The target is a DUF2147 domain-containing protein from Hyphomicrobiales.

Target sequence: MSRSLLAVGFASLSAASAAAADLDGTWLRDDGNARVRIAPCGDKICATNLWIGDTSTGEAAGDKLIMTLSRQPDGTFSGSAYDPKRDRTFSMTVTAKAGALVTRGCIVRRLICRDVGWSAAQ

Starting minibinder sequence: VEDLSEEEILYLFGYMGTKEYELFEEQVDELEKKYKENGGKFSRKELKRATVKLFRKMAKKLKQ

This is the structural model for those sequences.
Amino acid sequence: MSRSLLAVGFASLSAASAAAADLDGTWLRDDGNARVRIAPCGDKICATNLWIGDTSTGEAAGDKLIMTLSRQPDGTFSGSAYDPKRDRTFSMTVTAKAGALVTRGCIVRRLICRDVGWSAAQ
Amino acid sequence: VEDLSEEEILYLFGYMGTKEYELFEEQVDELEKKYKENGGKFSRKELKRATVKLFRKMAKKLKQ
């Protein structure tokens, strides 16, 4: 049991576990160039590249983001993503609907943002 | 409002962790500090516009 509290006493699912339940899966990026596995990793959520088509931009299979996300009142998930390859943390928001995600990553004081769509995949 | 293109945004995300990116972020920090110290209202839109100009200046220098 990671940060989740069990039914014994105050045991409950952690915020990371609740976000993992909604985000868990294999996802295809809207440009068709990435398949990514989102799954729990300890008390956090990891997104791991399973496959990258065009690697010329420096993306590679095995690359990982380590996310700390919590559900917001509007149903979105917000927090941060740590990129261990670059040793940098940036802002992350995920909006989930049936079979689809939109991720919004922001850097530079959240002034520069990129929205990416994802579809559920095998 | 003058926005970065998708290619420019991807370049910045790929540039994270480099010395050049760290210097860029430091310059943005100084810009924000200067605006706040001058007592003026500093909107996020104004900061973003100034940041875009700073990035493009940096990108032009890197091509040399």
């Amino acid at each position: 049991m990671s940060r989740s509290l069990l039914a014994v006493g105050f045991a409950s699912l952690s915020a990371a576990s609740a976000a993992a339940a909604d985000l868990d899966g294999t996802w295809l990026r809207d440009d068709g160039n990435a398949r990514v596995r989102i799954a729990p990793c300890g008390d956090k959520i990891c997104a791991t590249n399973l496959w990258i088509g065009d690697t010329s931009t420096g993306e590679a299979a095995g690359d990982k983001l380590i996310m700390t996300l919590s559900r917001q009142p509007d149903g979105t998930f917000s927090g941060s993503a740590y990129d261990p390859k670059r040793d940098r943390t940036f802002s992350m928001t995920v909006t989930a609907k049936a079979g689809a995600l939109v991720t919004r990553g922001c850097i530079v004081r959240r002034l520069i943002c990129r929205d990416v769509g994802w579809s559920a995949a095998q | 409002v003058e926005d970065l293109s998708e290619e420019e945004i991807l370049y910045l995300f790929g540039y994270m962790g480099t010395k050049e990116y760290e210097l860029f972020e430091e310059q943005v920090d100084e810009l924000e500090k200067k605006y706040k110290e001058n007592g003026g209202k500093f909107s996020r839109k104004e900061l973003k516009r100034a940041t875009v100009k700073l990035f493009r200046k940096m990108a032009k220098k890197l091509k040399q």

All structures and binding outcomes described here are computed predictions, not measurements.

## Variant 1: positions 6 and 13

Giving the binder aspartate in place of Glu6 and leucine in place of Phe13 is expected to hurt greatly. In the starting design, Glu6 only grazes the target's Arg114, whereas Phe13, also on helix 1, lies against the target's Phe90, Gly105, Cys106, Ile107 and Arg114. The variant has no reliable binding pose. Losing the broad aromatic ring is the likelier cause, and the starting design remains the incumbent, the best so far.

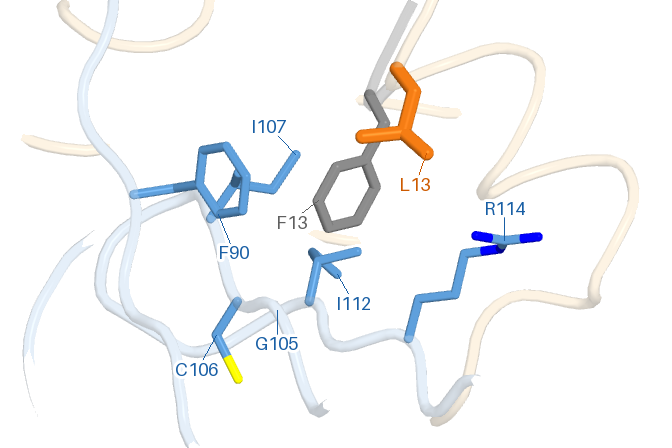
Leucine in place of Phe13, overlaid on the earlier pose, with the old side chain gray, the new one orange, and target residues including Phe90, Ile107 and Arg114 blue. Each close-up shows one of several predicted models, with close polar atoms joined by dashes; the text counts only contacts that most of the models share.

## Variant 2: positions 16 and 47

With aspartate in place of Met16 and valine in place of Leu47, the design is expected to be a much weaker binder. Met16, in a loop, rests against the target's Arg86, Arg88 and Phe90, while Leu47 on helix 3 meets target Leu111. Both swaps remove nonpolar surface, which may be why no convincing complex emerges.

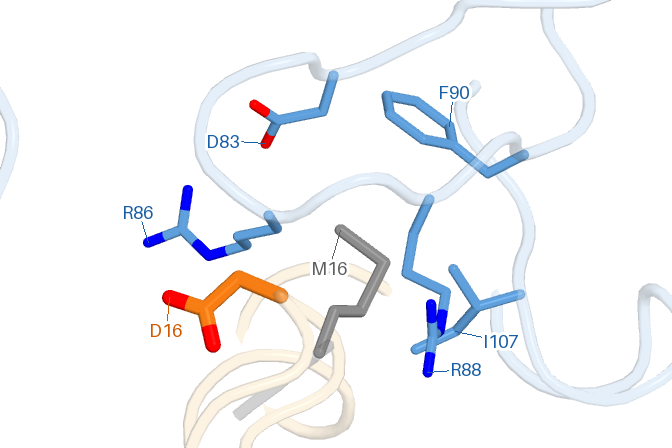
Aspartate in place of Met16, overlaid on the earlier pose beside target Arg86, Arg88 and Phe90.

## Variant 3: positions 22 and 44

Lysine in place of Glu22, together with glutamine in place of Arg44, is predicted to be harmful. Glu22 on helix 2 forms a salt bridge with target Arg88. Arg44 on helix 3 hydrogen-bonds to the backbone of target Arg109 and touches target Leu111. Either interaction site could suffer, but the variant's placement is too uncertain to tell.

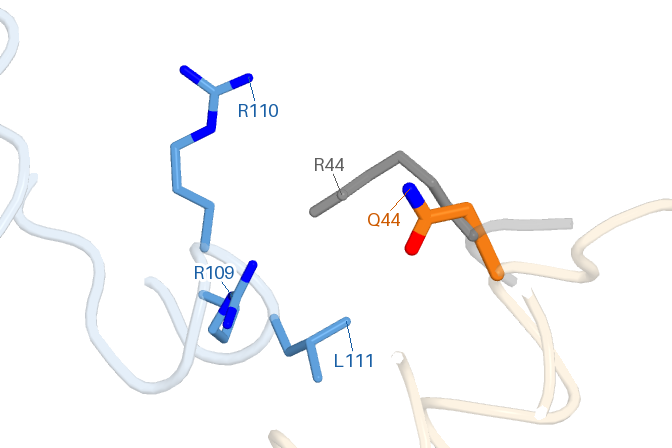
Glutamine in place of Arg44, with target Arg109, Arg110 and Leu111.

## Variant 4: positions 4 and 47

Glutamate in place of Leu4 and valine in place of Leu47 are expected to hurt severely. Leu4, in the opening loop, covers target Ile112, and Leu47 covers the neighboring target Leu111. No dependable pose remains. A charged group and a shorter side chain plausibly make poor partners for this hydrophobic stretch of strand.

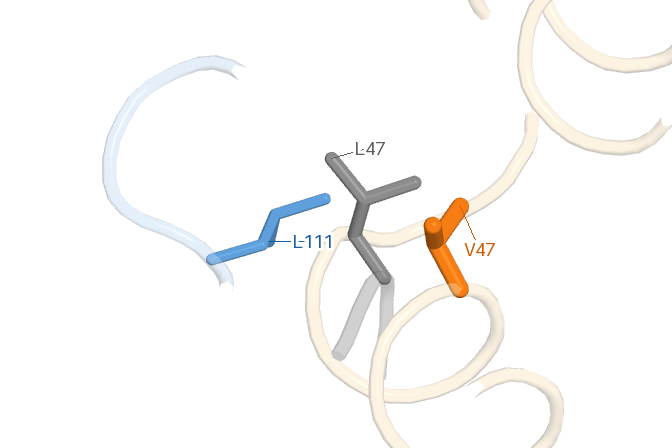
Valine in place of Leu47, with target Leu111.

## Variant 5: positions 12 and 32

A design carrying methionine in place of Leu12 and aspartate in place of Glu32 is expected to be a weaker binder. In the incumbent, Leu12 on helix 1 contacts target Ile112, and Glu32 on helix 2 pairs with target Arg109. The swaps preserve chemical class, yet the pose becomes uncertain, suggesting that shape or reach matters.

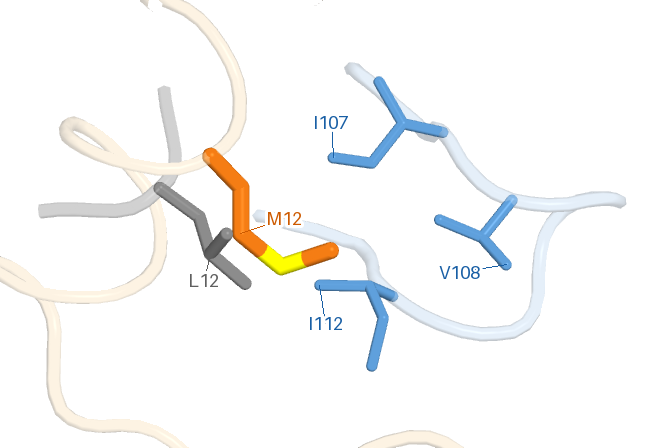
Methionine in place of Leu12, with target Ile107, Val108 and Ile112.

## Variant 6: positions 10 and 44

Combining alanine in place of Leu10 with asparagine in place of Arg44 is predicted to be harmful. Leu10 on helix 1 leans on target Arg114, and Arg44 reaches the backbone of target Arg109. The shorter replacements may span neither gap, though the variant cannot be positioned reliably.

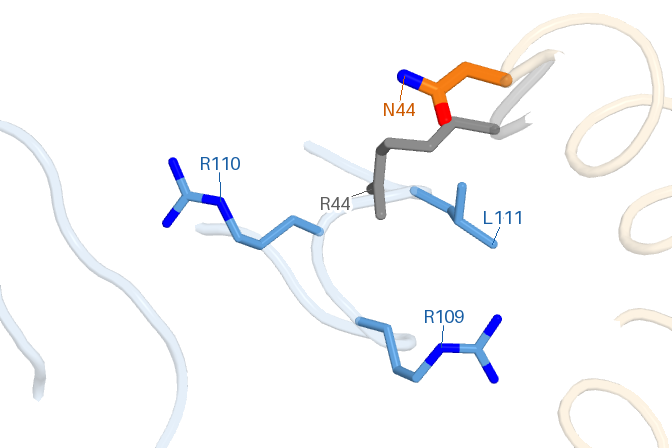
Asparagine in place of Arg44, with target Arg109, Arg110 and Leu111.

## Variant 7: positions 14 and 49

Leucine in place of Gly14 and alanine in place of Arg49 are expected to help. Position 14, near the end of helix 1, keeps its backbone hydrogen bond to target Arg86 and now has a side chain to lay against target Thr57. Position 49 on helix 3 makes no lasting target contact before or after, so the leucine is the likelier contributor. Although Leu10 loses touch with target Arg114, this variant becomes the incumbent.

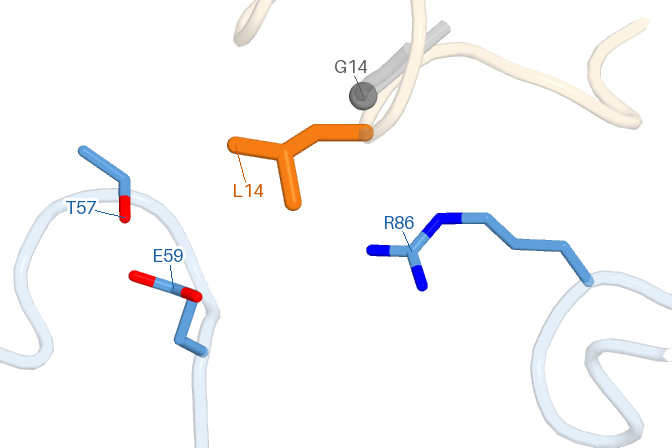
Leucine in place of Gly14, with target Thr57, Glu59 and Arg86.

## Variant 8: positions 9 and 13

Tryptophan in place of Ile9 and tyrosine in place of Phe13 are expected to hurt. Trp9 retains contact with target Arg114 but gives up target Ile112. Tyr13 hydrogen-bonds to target Asp83 and still meets target Phe90, but leaves the target's Gly105, Cys106, Ile107 and Arg114. The hydroxyl may draw the ring toward a polar partner at the expense of its fit along the strand.

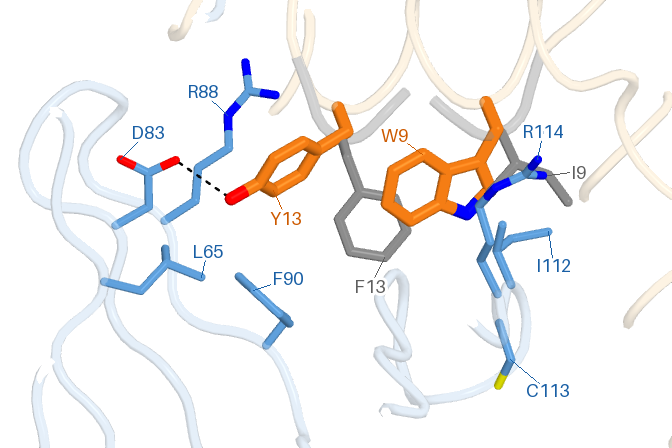
Tyrosine in place of Phe13 and tryptophan in place of Ile9, with target Asp83, Phe90, Ile112 and Arg114.

## Variant 9: positions 14 and 28

With alanine in place of Leu14 and isoleucine in place of Val28, a weaker binder is expected. Ala14 loses the contact with target Thr57 and the hydrogen bond to target Arg86. On helix 2, Val28 sits against target Val108, whereas Ile28 merely brushes target Arg109. A larger hydrophobic residue does not necessarily pack more closely.

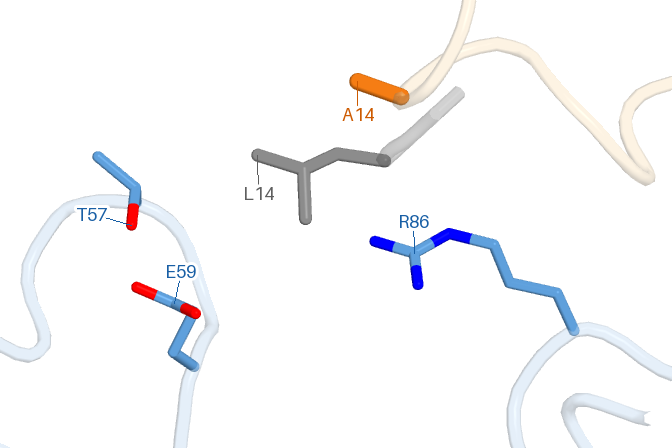
Alanine in place of Leu14, with target Thr57, Glu59 and Arg86.

## Variant 10: positions 9 and 29

A design with lysine in place of Ile9 and glutamate in place of Asp29 is expected to be a stronger binder. Ile9 touches the target's Ile112 and Arg114; Lys9 lies along the target's Cys113 and Arg114 and hydrogen-bonds to that cysteine's backbone. Lysine probably suits this strand because it offers both a hydrocarbon stem and a donor tip. On helix 2, position 29 exchanges its salt bridge with target Arg109 for simple packing. Both swaps are carried forward.

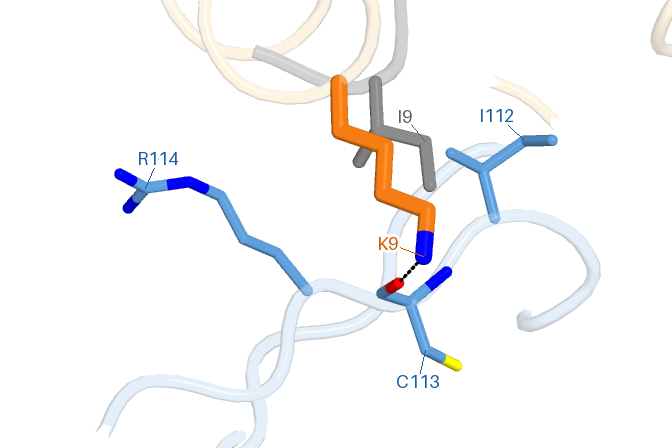
Lysine in place of Ile9, with target Ile112, Cys113 and Arg114.

## Variant 11: positions 12 and 32

Methionine in place of Leu12, paired with threonine in place of Glu32, is predicted to be harmful. Met12 keeps leucine's contacts with the target's Ile107 and Ile112. Thr32 still touches target Arg109 but cannot form the salt bridge. The binder's Glu29 also leaves that arginine while its Lys36 draws near, so a less favorable charge balance may contribute.

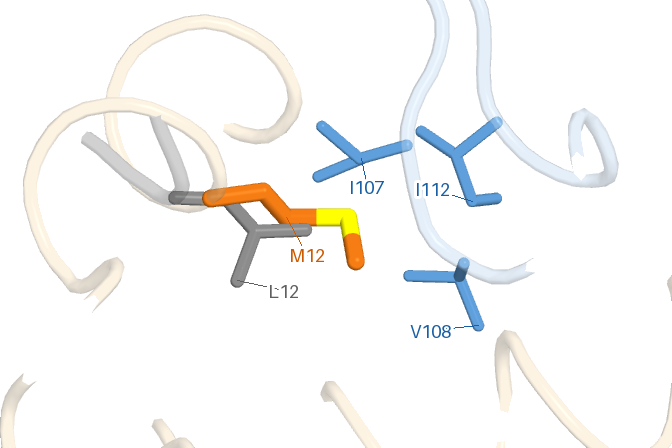
Methionine in place of Leu12, with target Ile107, Val108 and Ile112.

## Variant 12: positions 10 and 24

Glutamate in place of Leu10 and arginine in place of Phe24 are expected to hurt badly. Leu10 now contacts the target's Glu59 and Arg114, and Phe24 on helix 2 covers target Val108. The variant yields no trustworthy pose. Glu10 might repel the target's glutamate, while arginine is probably a poor cover for a nonpolar valine.

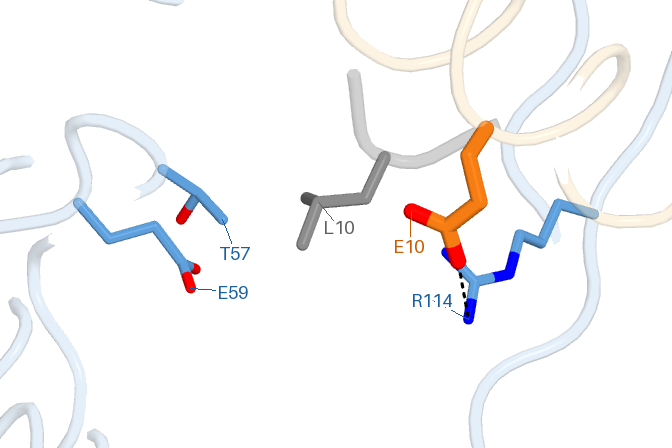
Glutamate in place of Leu10, with target Thr57, Glu59 and Arg114.

## Variant 13: positions 10 and 17

Introducing tyrosine in place of Leu10 and aspartate in place of Gly17 is predicted to be harmful. Tyr10 keeps target Arg114, reaches target Thr57 and hydrogen-bonds to target Glu59, while loop position 17 stays at the fringe of the interface. However, Leu14 loses target Thr57, and Met16 loses the target's Arg86 and Arg88. The ring may crowd its neighbors, or the loop may need glycine's flexibility.

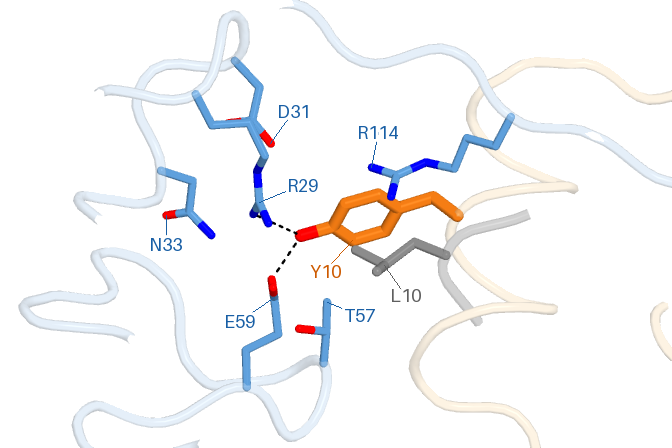
Tyrosine in place of Leu10, with target residues including Thr57, Glu59 and Arg114.

## Variant 14: positions 16 and 32

Arginine in place of Met16 and aspartate in place of Glu32 are expected to give a weaker binder. Arg16 keeps methionine's partners and adds a salt bridge to target Asp83, but brings positive charge close to target Arg86. Asp32 retains the salt bridge to target Arg109, though neither it nor Glu29 now packs against that residue. Repulsion and lost packing may outweigh the new ion pair.

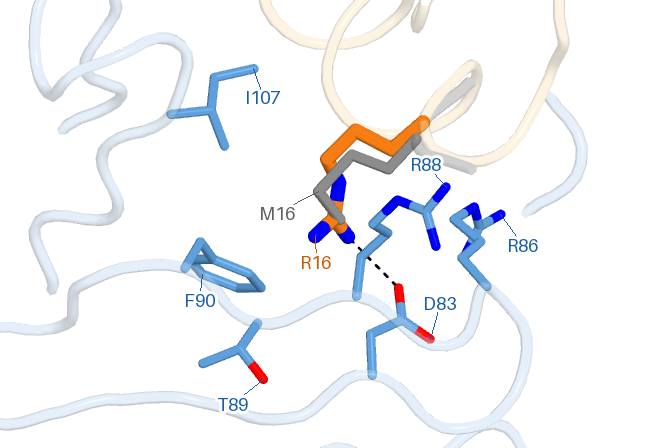
Arginine in place of Met16, with target Asp83, Arg86, Arg88 and Phe90.

## Variant 15: positions 14 and 16

Together, aspartate in place of Leu14 and tyrosine in place of Met16 are expected to hurt. Asp14 holds none of leucine's contacts with the target's Thr57, Glu59 and Arg86. Tyr16 lies against the target's Arg88, Phe90 and Ile107 and hydrogen-bonds to the backbone of target Thr89, but Phe13 loses target Phe90. The gains apparently fail to repay these losses.

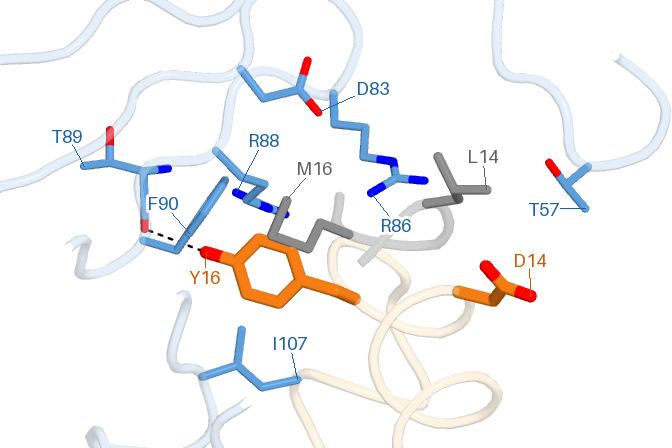
Tyrosine in place of Met16 and aspartate in place of Leu14, with target Thr57, Arg86, Thr89 and Phe90.

## Variant 16: positions 15 and 18

Serine in place of Tyr15, along with lysine in place of Thr18, is predicted to be helpful. At the end of helix 1, Tyr15 only skims target Arg86, whereas the small Ser15 hydrogen-bonds to the backbone of target Thr57. On helix 2, Thr18 has no steady partner, but Lys18 forms a salt bridge with target Asp87. Met16 loses its packing, while the backbones of Leu12 and Phe13 gain hydrogen bonds to target Arg88. These polar links plausibly compensate, and both swaps join the incumbent.

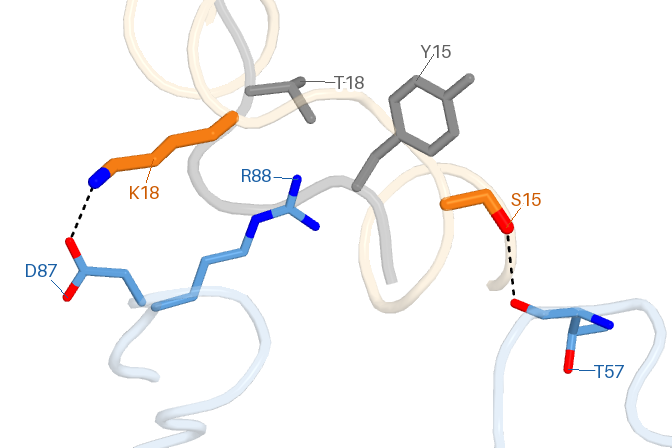
Lysine in place of Thr18 and serine in place of Tyr15, with target Thr57, Asp87 and Arg88.

## Variant 17: positions 22 and 59

With lysine in place of Glu22 and methionine in place of the binder's Ala59, a stronger binder is expected. Neither position 22 nor position 59, on helix 3, steadily touches the target before or after. Elsewhere, Lys9 gains target Ile112, and Lys18 gains target Arg86 but loses its salt bridge. The contacts do not explain the result. Unlike in variant 3, however, Glu22 has no salt bridge left to lose and Arg44 is intact. Both swaps are kept.

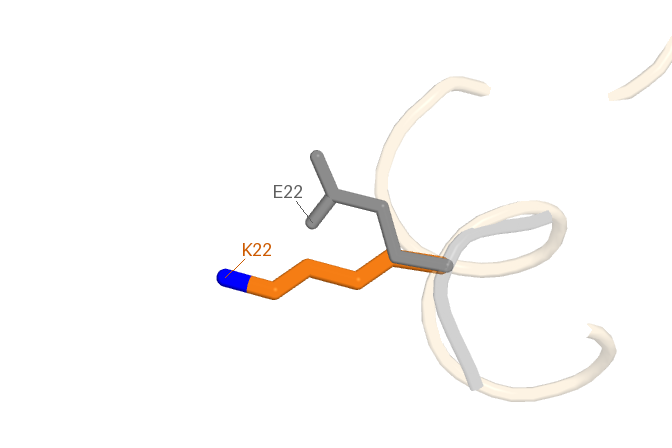
Lysine in place of Glu22, with no target residue near enough to show.

## Variant 18: positions 10 and 32

Valine in place of Leu10 and valine in place of Glu32 are expected to help. Position 10 shifts from target Arg114 to target Thr57. Val32 stays against target Arg109 while Glu29 takes over the salt bridge, a handover absent with threonine in variant 11 that may make the lost charge affordable. Phe13 also gains target Cys113 and regains its backbone bond to target Arg88. Both swaps are retained.

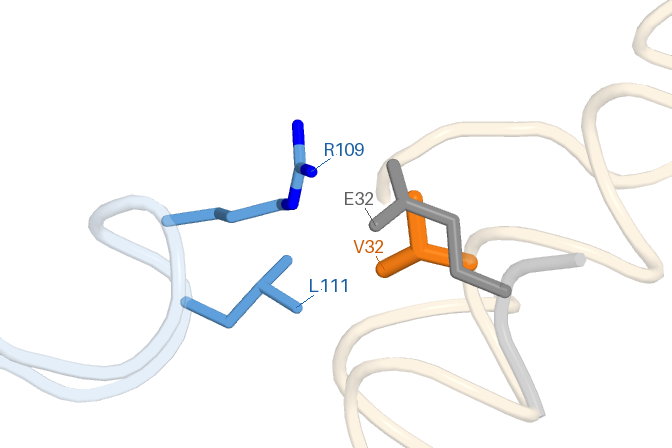
Valine in place of Glu32, with target Arg109 and Leu111.

## The resulting design

Variant 18 is the best overall and is expected to be a much stronger binder than the starting design. It accumulates Lys9, Val10, Leu14, Ser15, Lys18, Lys22, Glu29, Val32, Ala49 and Met59.

Final sequence: VEDLSEEEKVYLFLSMGKKEYKLFEEQVEELVKKYKENGGKFSRKELKAATVKLFRKMMKKLKQ

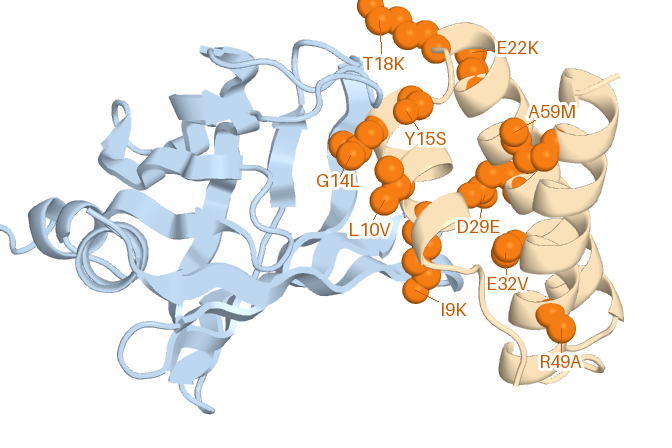
The final complex, with the target pale blue, the binder pale orange and side chains that differ from the start as orange spheres.

## What the target wants from a binder

Because the swaps come in pairs, preferences at single positions are inferences. On helix 1, the predictions favor phenylalanine at 13 against the target's Gly105, Ile107 and Arg114, flanked by leucines at 12 and 14. Backbone hydrogen bonds tie this segment to the target's Arg86 and Arg88. Around it, they favor donors that reach the target's backbone, lysine at 9 and serine at 15, with a compact nonpolar residue at 10 and lysine at 18.

Elsewhere, they favor hydrophobic cover for the target's Val108, Leu111 and Ile112, supplied by the binder's Leu4, Phe24, Val28 and Leu47. Target Arg109 is best served by glutamate at 29, valine at 32 and an arginine at 44 that reaches its backbone.

The predictions disfavor designs that put charge at hydrophobic positions 4, 10, 14, 16 or 24, shorten Arg44 or Leu47, or gain a tyrosine hydrogen bond at 10, 13 or 16 at the cost of existing packing. Although this target surface is rich in arginine, they argue against replacing the binder's nonpolar contacts with acidic side chains.